# Nanobody design against a putative monooxygenase

The surface covered by this nanobody, on a putative monooxygenase from Actinomycetota, comprised a largely hydrophobic patch of helix and strand, a charged helix, and a loop running into a further strand.

Target sequence: MLIVAGYLRVTERDRYLEACREVVEQAREAPGCLDFTLGADLLEPDRVNVYERWTNRAAVEVFRGEGTSGELDVQITAADVREFECTNEMRL

Starting nanobody: EVQLVESGGGLVQPGGSLTLSCAASGSVSRALLVAWYRQAPGKKRELVAGIFLYGLKVYMDSVKGRFTISRDNAKNSVYLQMNSLRAEDTAVYYCAATKSNGGNELEYYWGQGTLVTVSS

All structures and changes in binding came from computation, not measurement. Numbering is sequential along each chain rather than by an antibody scheme. Each step mutated the template, meaning the best nanobody so far.

Step 1. Val58 to Lys, in CDR2, was predicted to bind more tightly and became the template. Both side chains only grazed target Leu72, so local contacts did not explain the gain. Nearby, binder Tyr54 added a backbone hydrogen bond with target Thr68, and binder Leu56 met target Gly70.

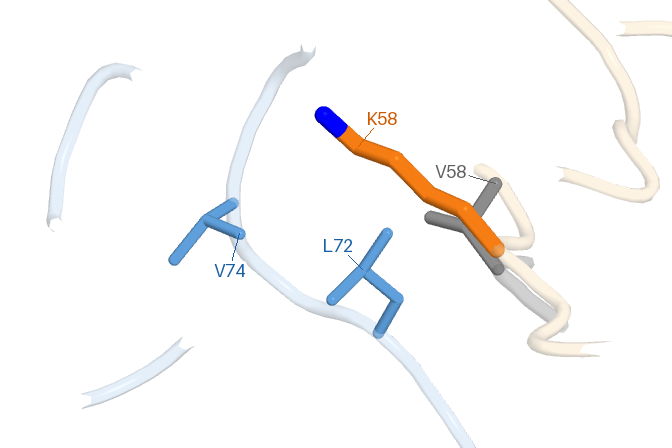
Val58 to Lys near target Leu72 and Val74, with the old side chain gray, the new one orange and target residues blue. The close-ups each come from a single predicted structure, whose polar contacts are dashed; the text goes by what most predictions agree on, which may be fewer bonds.

Step 2. Leu56 to Val in CDR2, with Leu106 to Ile in CDR3, underperformed in silico and was dropped. Leu56 had rested against target Val23, Gly70 and Leu72, and Leu106 against target Ile76, Thr77 and Ala78. The mutant could not be placed reliably, leaving its contacts and the cause unknown.

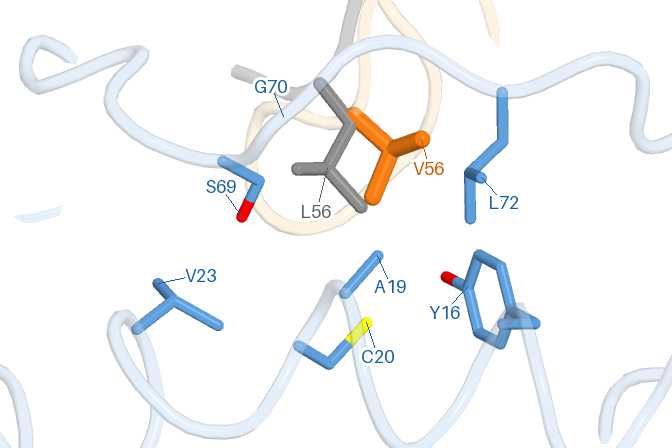
Leu56 to Val, with target Ala19, Val23 and Leu72.

Step 3. Leu53 to Ile in CDR2, with Leu106 to Gly, was inferior by the score. Position 53 left target Leu8 and only brushed target Arg64, while glycine gave up the packing along target Ile76 to Ala78. Binder Ser100 also lost hold of target Ala79. Either mutation could have been responsible.

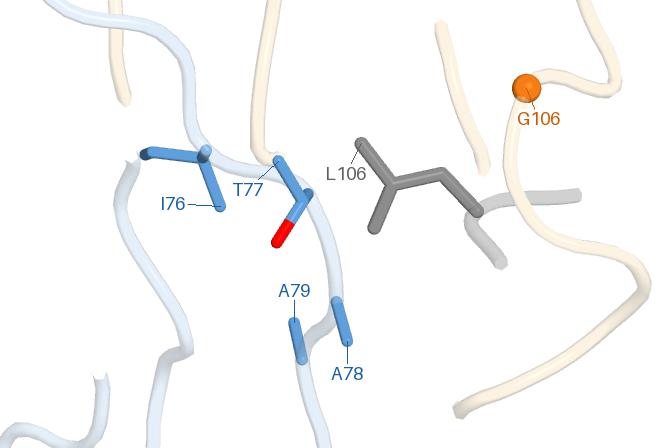
Leu106 to Gly beside target Ile76, Thr77, Ala78 and Ala79.

Step 4. Phe52 to Glu, in CDR2, outperformed the template in silico and was kept. The ring had lain against target Leu72 and Ile76. Glutamate still touched Leu72, and also packed against and hydrogen-bonded to target Tyr16. A carboxylate can accept a bond from a tyrosine hydroxyl, which may explain its fit among hydrophobic neighbours.

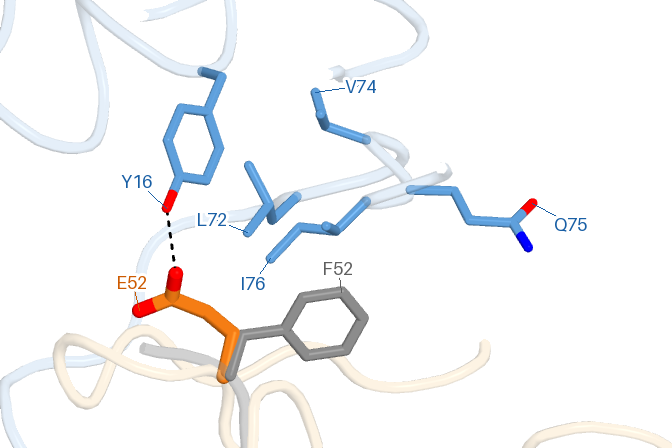
Phe52 to Glu among target Tyr16, Leu72 and Ile76.

Step 5. Ser29 to Ala in CDR1, with Tyr54 to Arg in CDR2, was predicted to bind more weakly. Position 29 lost only glancing contacts. Tyr54 had packed against target Val23, Phe36 and Leu38 and hydrogen-bonded to target Glu52; arginine formed a salt bridge with that glutamate but lost Leu38. Placing a charge in this greasy patch may have been costly, though neither mutation was isolated.

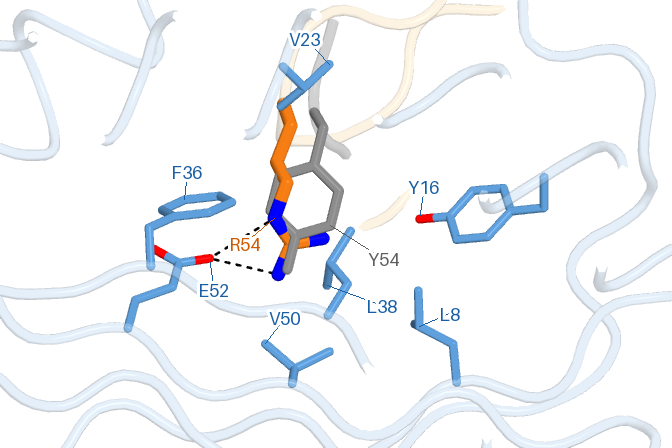
Tyr54 to Arg with target Val23, Phe36, Leu38 and Glu52.

Step 6. Tyr54 to Met, alone, underperformed in silico. Methionine touched target Cys20 and Leu38 but gave up target Val23, Phe36 and the bond to target Glu52. Hydrophobicity alone seemed insufficient: tyrosine offered both a broad ring and a polar tip.

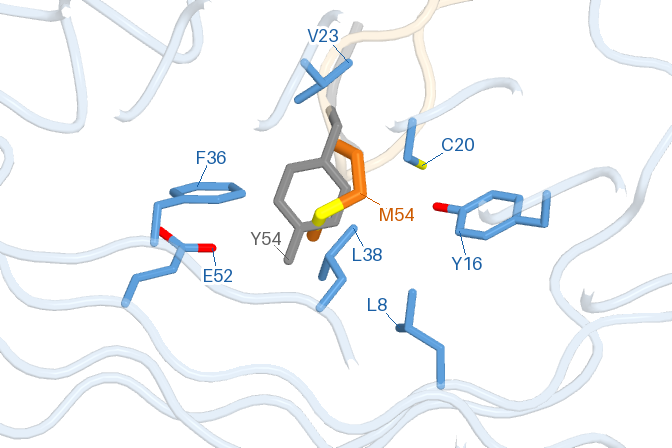
Tyr54 to Met with target Cys20, Phe36, Leu38 and Glu52.

Step 7. Arg30 to Glu in CDR1, with Gly55 to Ala in CDR2, was far inferior by the score. Arg30, although near target Arg57 and Arg64, had formed a salt bridge with target Glu83. Glutamate instead faced like charges at target Glu61 and Glu83. Ala55 gained packing on target Gly67 and a backbone bond with target Thr68. Repulsion was a plausible cause, but losing glycine's flexibility could also have mattered.

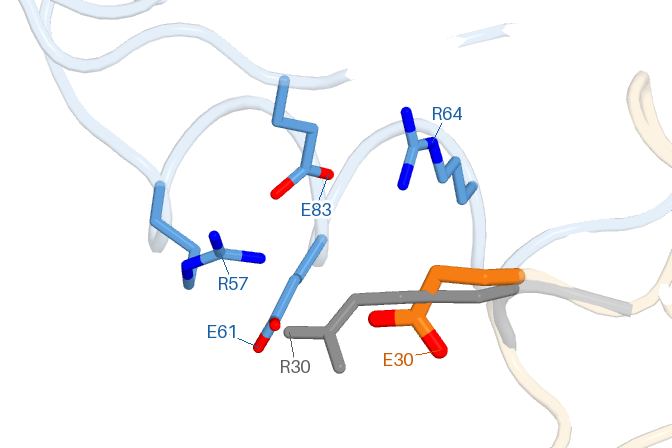
Arg30 to Glu among target Arg57, Glu61, Arg64 and Glu83.

Step 8. Asn104 to Gly, in CDR3, left predicted binding about the same, and the template stood. Asparagine had skimmed target Tyr7, Arg9 and Ala78, whereas glycine made a backbone hydrogen bond with target Ala79. That exchange brought no evident benefit by itself.

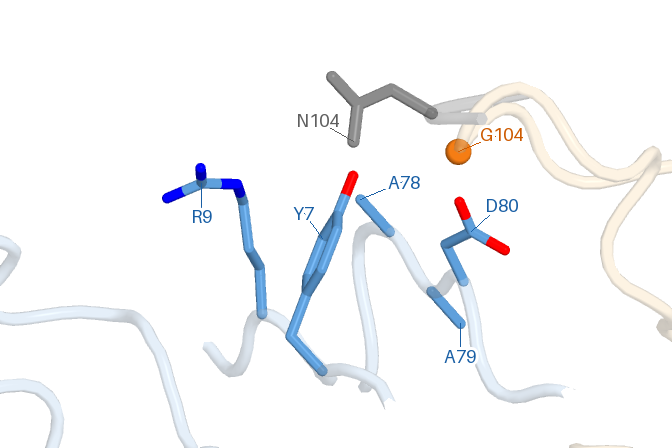
Asn104 to Gly near target Tyr7, Arg9 and Ala79.

Step 9. Leu32 to Ile in CDR1, together with Asn104 to Gly, was superior by the score, and both were carried forward. Isoleucine kept leucine's contact with target Ala79 and added target Ile76, while Gly104 again bonded to Ala79. Since the glycine alone had been neutral, the gain probably came from the fit of isoleucine's branched shape, alone or in concert with it.

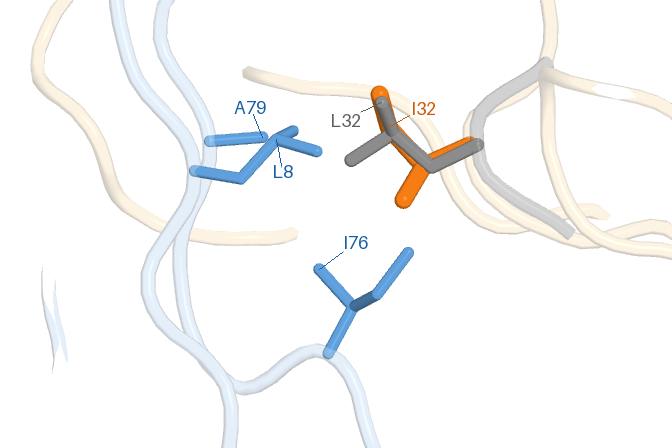
Leu32 to Ile beside target Leu8, Ile76 and Ala79.

Step 10. Arg30 to His, Ile32 to Phe, Glu52 to Val and Gly104 to Arg were together predicted to bind far more weakly. His30 had no stable partner, and Phe32 added target Leu8. Val52 traded target Tyr16 for Leu72 and Ile76, and Arg104 lost the backbone bond with target Ala79. Lost polar contacts may have outweighed new packing, but no single mutation could be blamed.

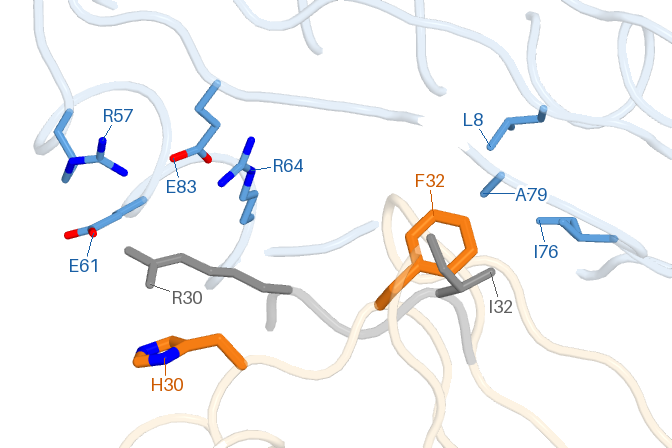
Ile32 to Phe and Arg30 to His, with target Leu8, Arg57, Ile76 and Glu83.

Step 11. Lys57 to Ser, in CDR2, was level with the template by the score and was not adopted. Both residues bonded through their backbone to the backbone of target Gly70 and Leu72, an arrangement that apparently did not need the lysine side chain.

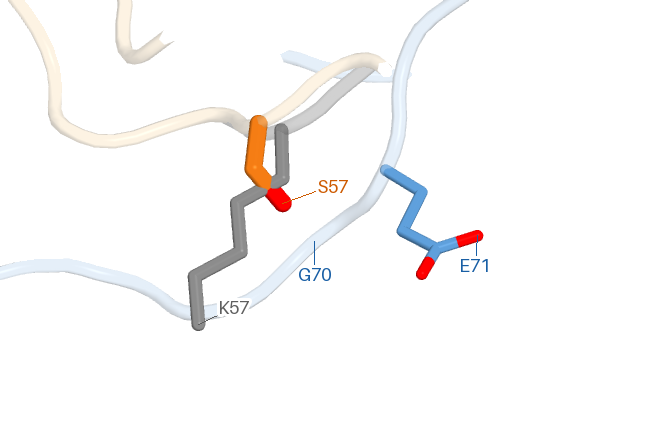
Lys57 to Ser beside target Gly70 and Glu71.

Step 12. With Leu53 to Asn, the design underperformed in silico. Leucine had packed against target Leu8, whereas asparagine found no lasting contact, and neighbouring binder Glu52 lost its bond and packing with target Tyr16. Leucine probably supplied hydrophobic contact while helping to position that neighbour.

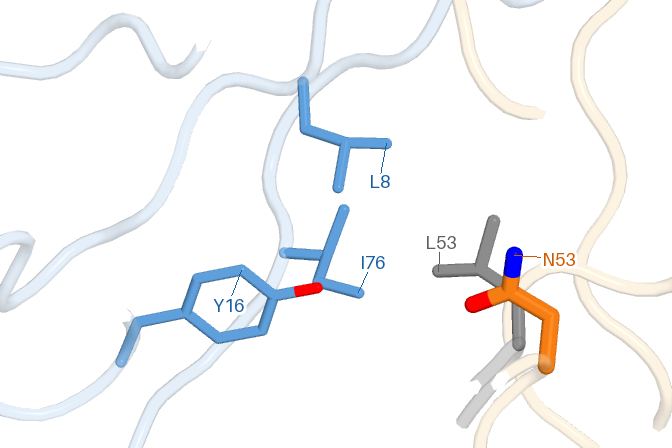
Leu53 to Asn near target Leu8, Tyr16 and Ile76.

Step 13. Lys57 to Thr made no clear difference to predicted binding, so lysine stayed. The backbone bonds with target Gly70 and Leu72 survived again, supporting the view that this position worked mainly through its main chain.

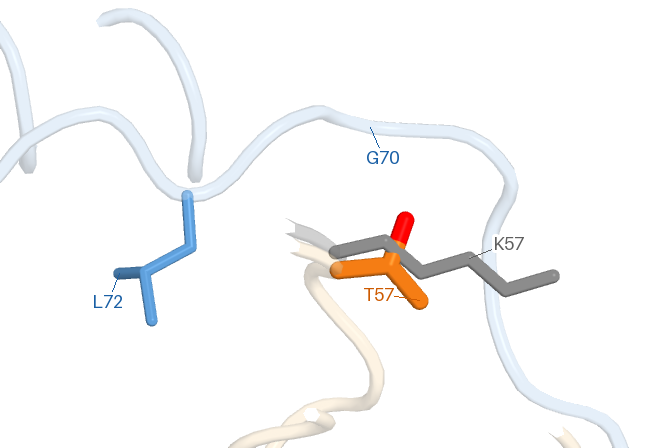
Lys57 to Thr beside target Gly70 and Leu72.

Step 14. Leu106 to Val was predicted to bind more weakly. Leucine had spanned target Thr77, Ala78 and Ala79, but valine reached only Ala78, and binder Leu53 slipped off target Leu8. Valine was probably too short to cover this stretch of strand.

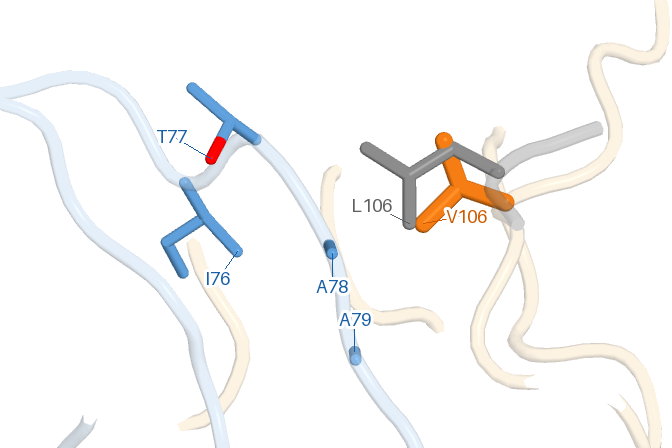
Leu106 to Val along target Thr77, Ala78 and Ala79.

Step 15. Leu56 to Glu, with Leu106 to Trp, underperformed by a wide margin in silico. Position 56 kept target Leu72 but lost Ala19, Val23 and Gly70, and binder Glu52 parted from target Tyr16. Tryptophan retained leucine's contacts and added target Ile76. A charge in the hydrophobic patch was the likelier problem, although tryptophan's bulk was not tested separately.

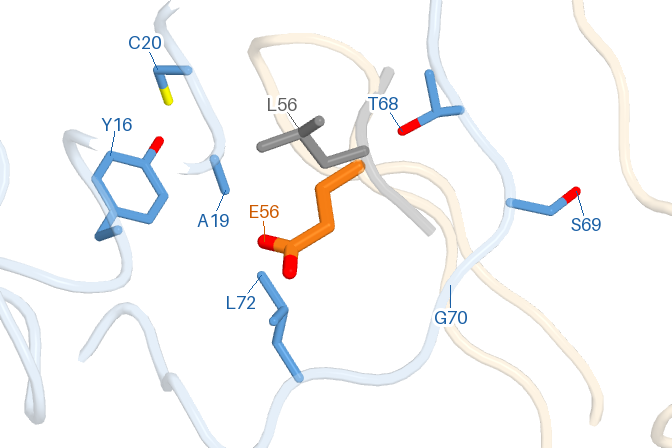
Leu56 to Glu among target Tyr16, Ala19, Gly70 and Leu72.

Step 16. Ser100 to Arg, in CDR3, roughly matched the template in silico and was not kept. Serine had touched target Ala79 and bonded to its backbone, while arginine made no persistent contact. New packing elsewhere, including binder Ile32 against target Leu8 and Val81, may have compensated.

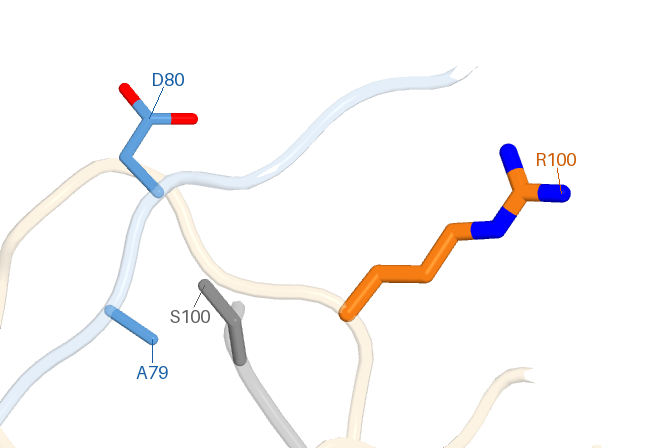
Ser100 to Arg near target Ala79 and Asp80.

Step 17. Ser29 to Trp, Leu56 to Phe, Lys57 to Ser and Tyr108 to Thr were jointly predicted to bind more tightly, and all entered the template. Where Ser29 had scarcely reached target Arg64, tryptophan lay along the helix at target Arg57, Val60, Glu61 and Arg64. Phe56 kept target Ala19, Val23 and Leu72, and exchanged Gly70 for Tyr16, Cys20 and Ser69. Ser57 added a bond to the backbone of target Gly70, and position 108, in CDR3, remained out of steady contact. The broader aromatic packing plausibly helped, but credit belonged to the set.

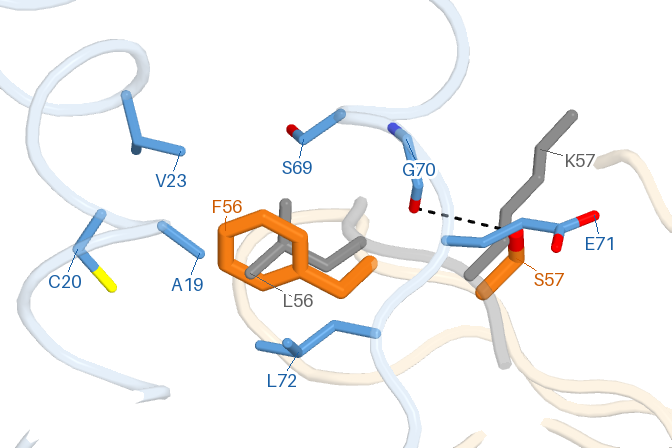
Leu56 to Phe and Lys57 to Ser, with target Cys20, Val23, Gly70 and Leu72.

Step 18. Ile32 to Leu, with Phe56 to Leu, was inferior by the score. Both restored starting residues: Leu32 lost target Ile76, and Leu56 lost target Tyr16, Cys20 and Ser69 while regaining Gly70. This fitted the idea that the fuller packing mattered, without separating the two positions.

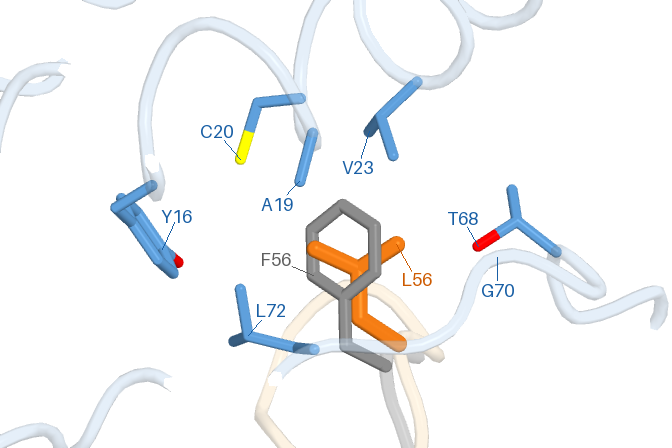
Phe56 to Leu among target Tyr16, Cys20, Val23 and Leu72.

The best design was the template from step 17, predicted to bind far more tightly than the start, with a confidently modelled interface. It carried Ser29 to Trp, Leu32 to Ile, Phe52 to Glu, Leu56 to Phe, Lys57 to Ser, Val58 to Lys, Asn104 to Gly and Tyr108 to Thr.

Final nanobody: EVQLVESGGGLVQPGGSLTLSCAASGSVWRAILVAWYRQAPGKKRELVAGIELYGFSKYMDSVKGRFTISRDNAKNSVYLQMNSLRAEDTAVYYCAATKSNGGGELETYWGQGTLVTVSS

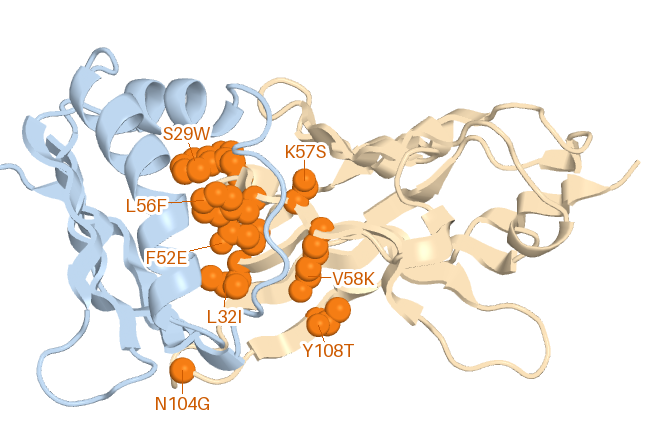
The final complex, with the target pale blue, the binder pale orange and side chains that differ from the start as orange spheres.

The predictions favored a binder whose CDR2 filled the hydrophobic patch. That meant tyrosine at 54, packing on target Val23, Phe36 and Leu38 while bonding to target Glu52; a large hydrophobic residue such as phenylalanine at 56; leucine at 53; and glutamate at 52, bonding to target Tyr16. Position 57 held the target loop through its backbone and accepted lysine, serine or threonine. Lysine was preferred to valine at 58, for no clear structural reason.

Around this core, the predictions favored binder Ile32 and Leu106 over target Ile76 to Ala79 and, on the evidence of combined mutations only, binder Trp29 against the charged helix and binder Arg30 near target Glu83. They argued against replacing Tyr54, making position 53 polar or shortening position 106. Acidic residues at binder positions 30 and 56 also looked best avoided, since each belonged to a pair of mutations with a large predicted loss.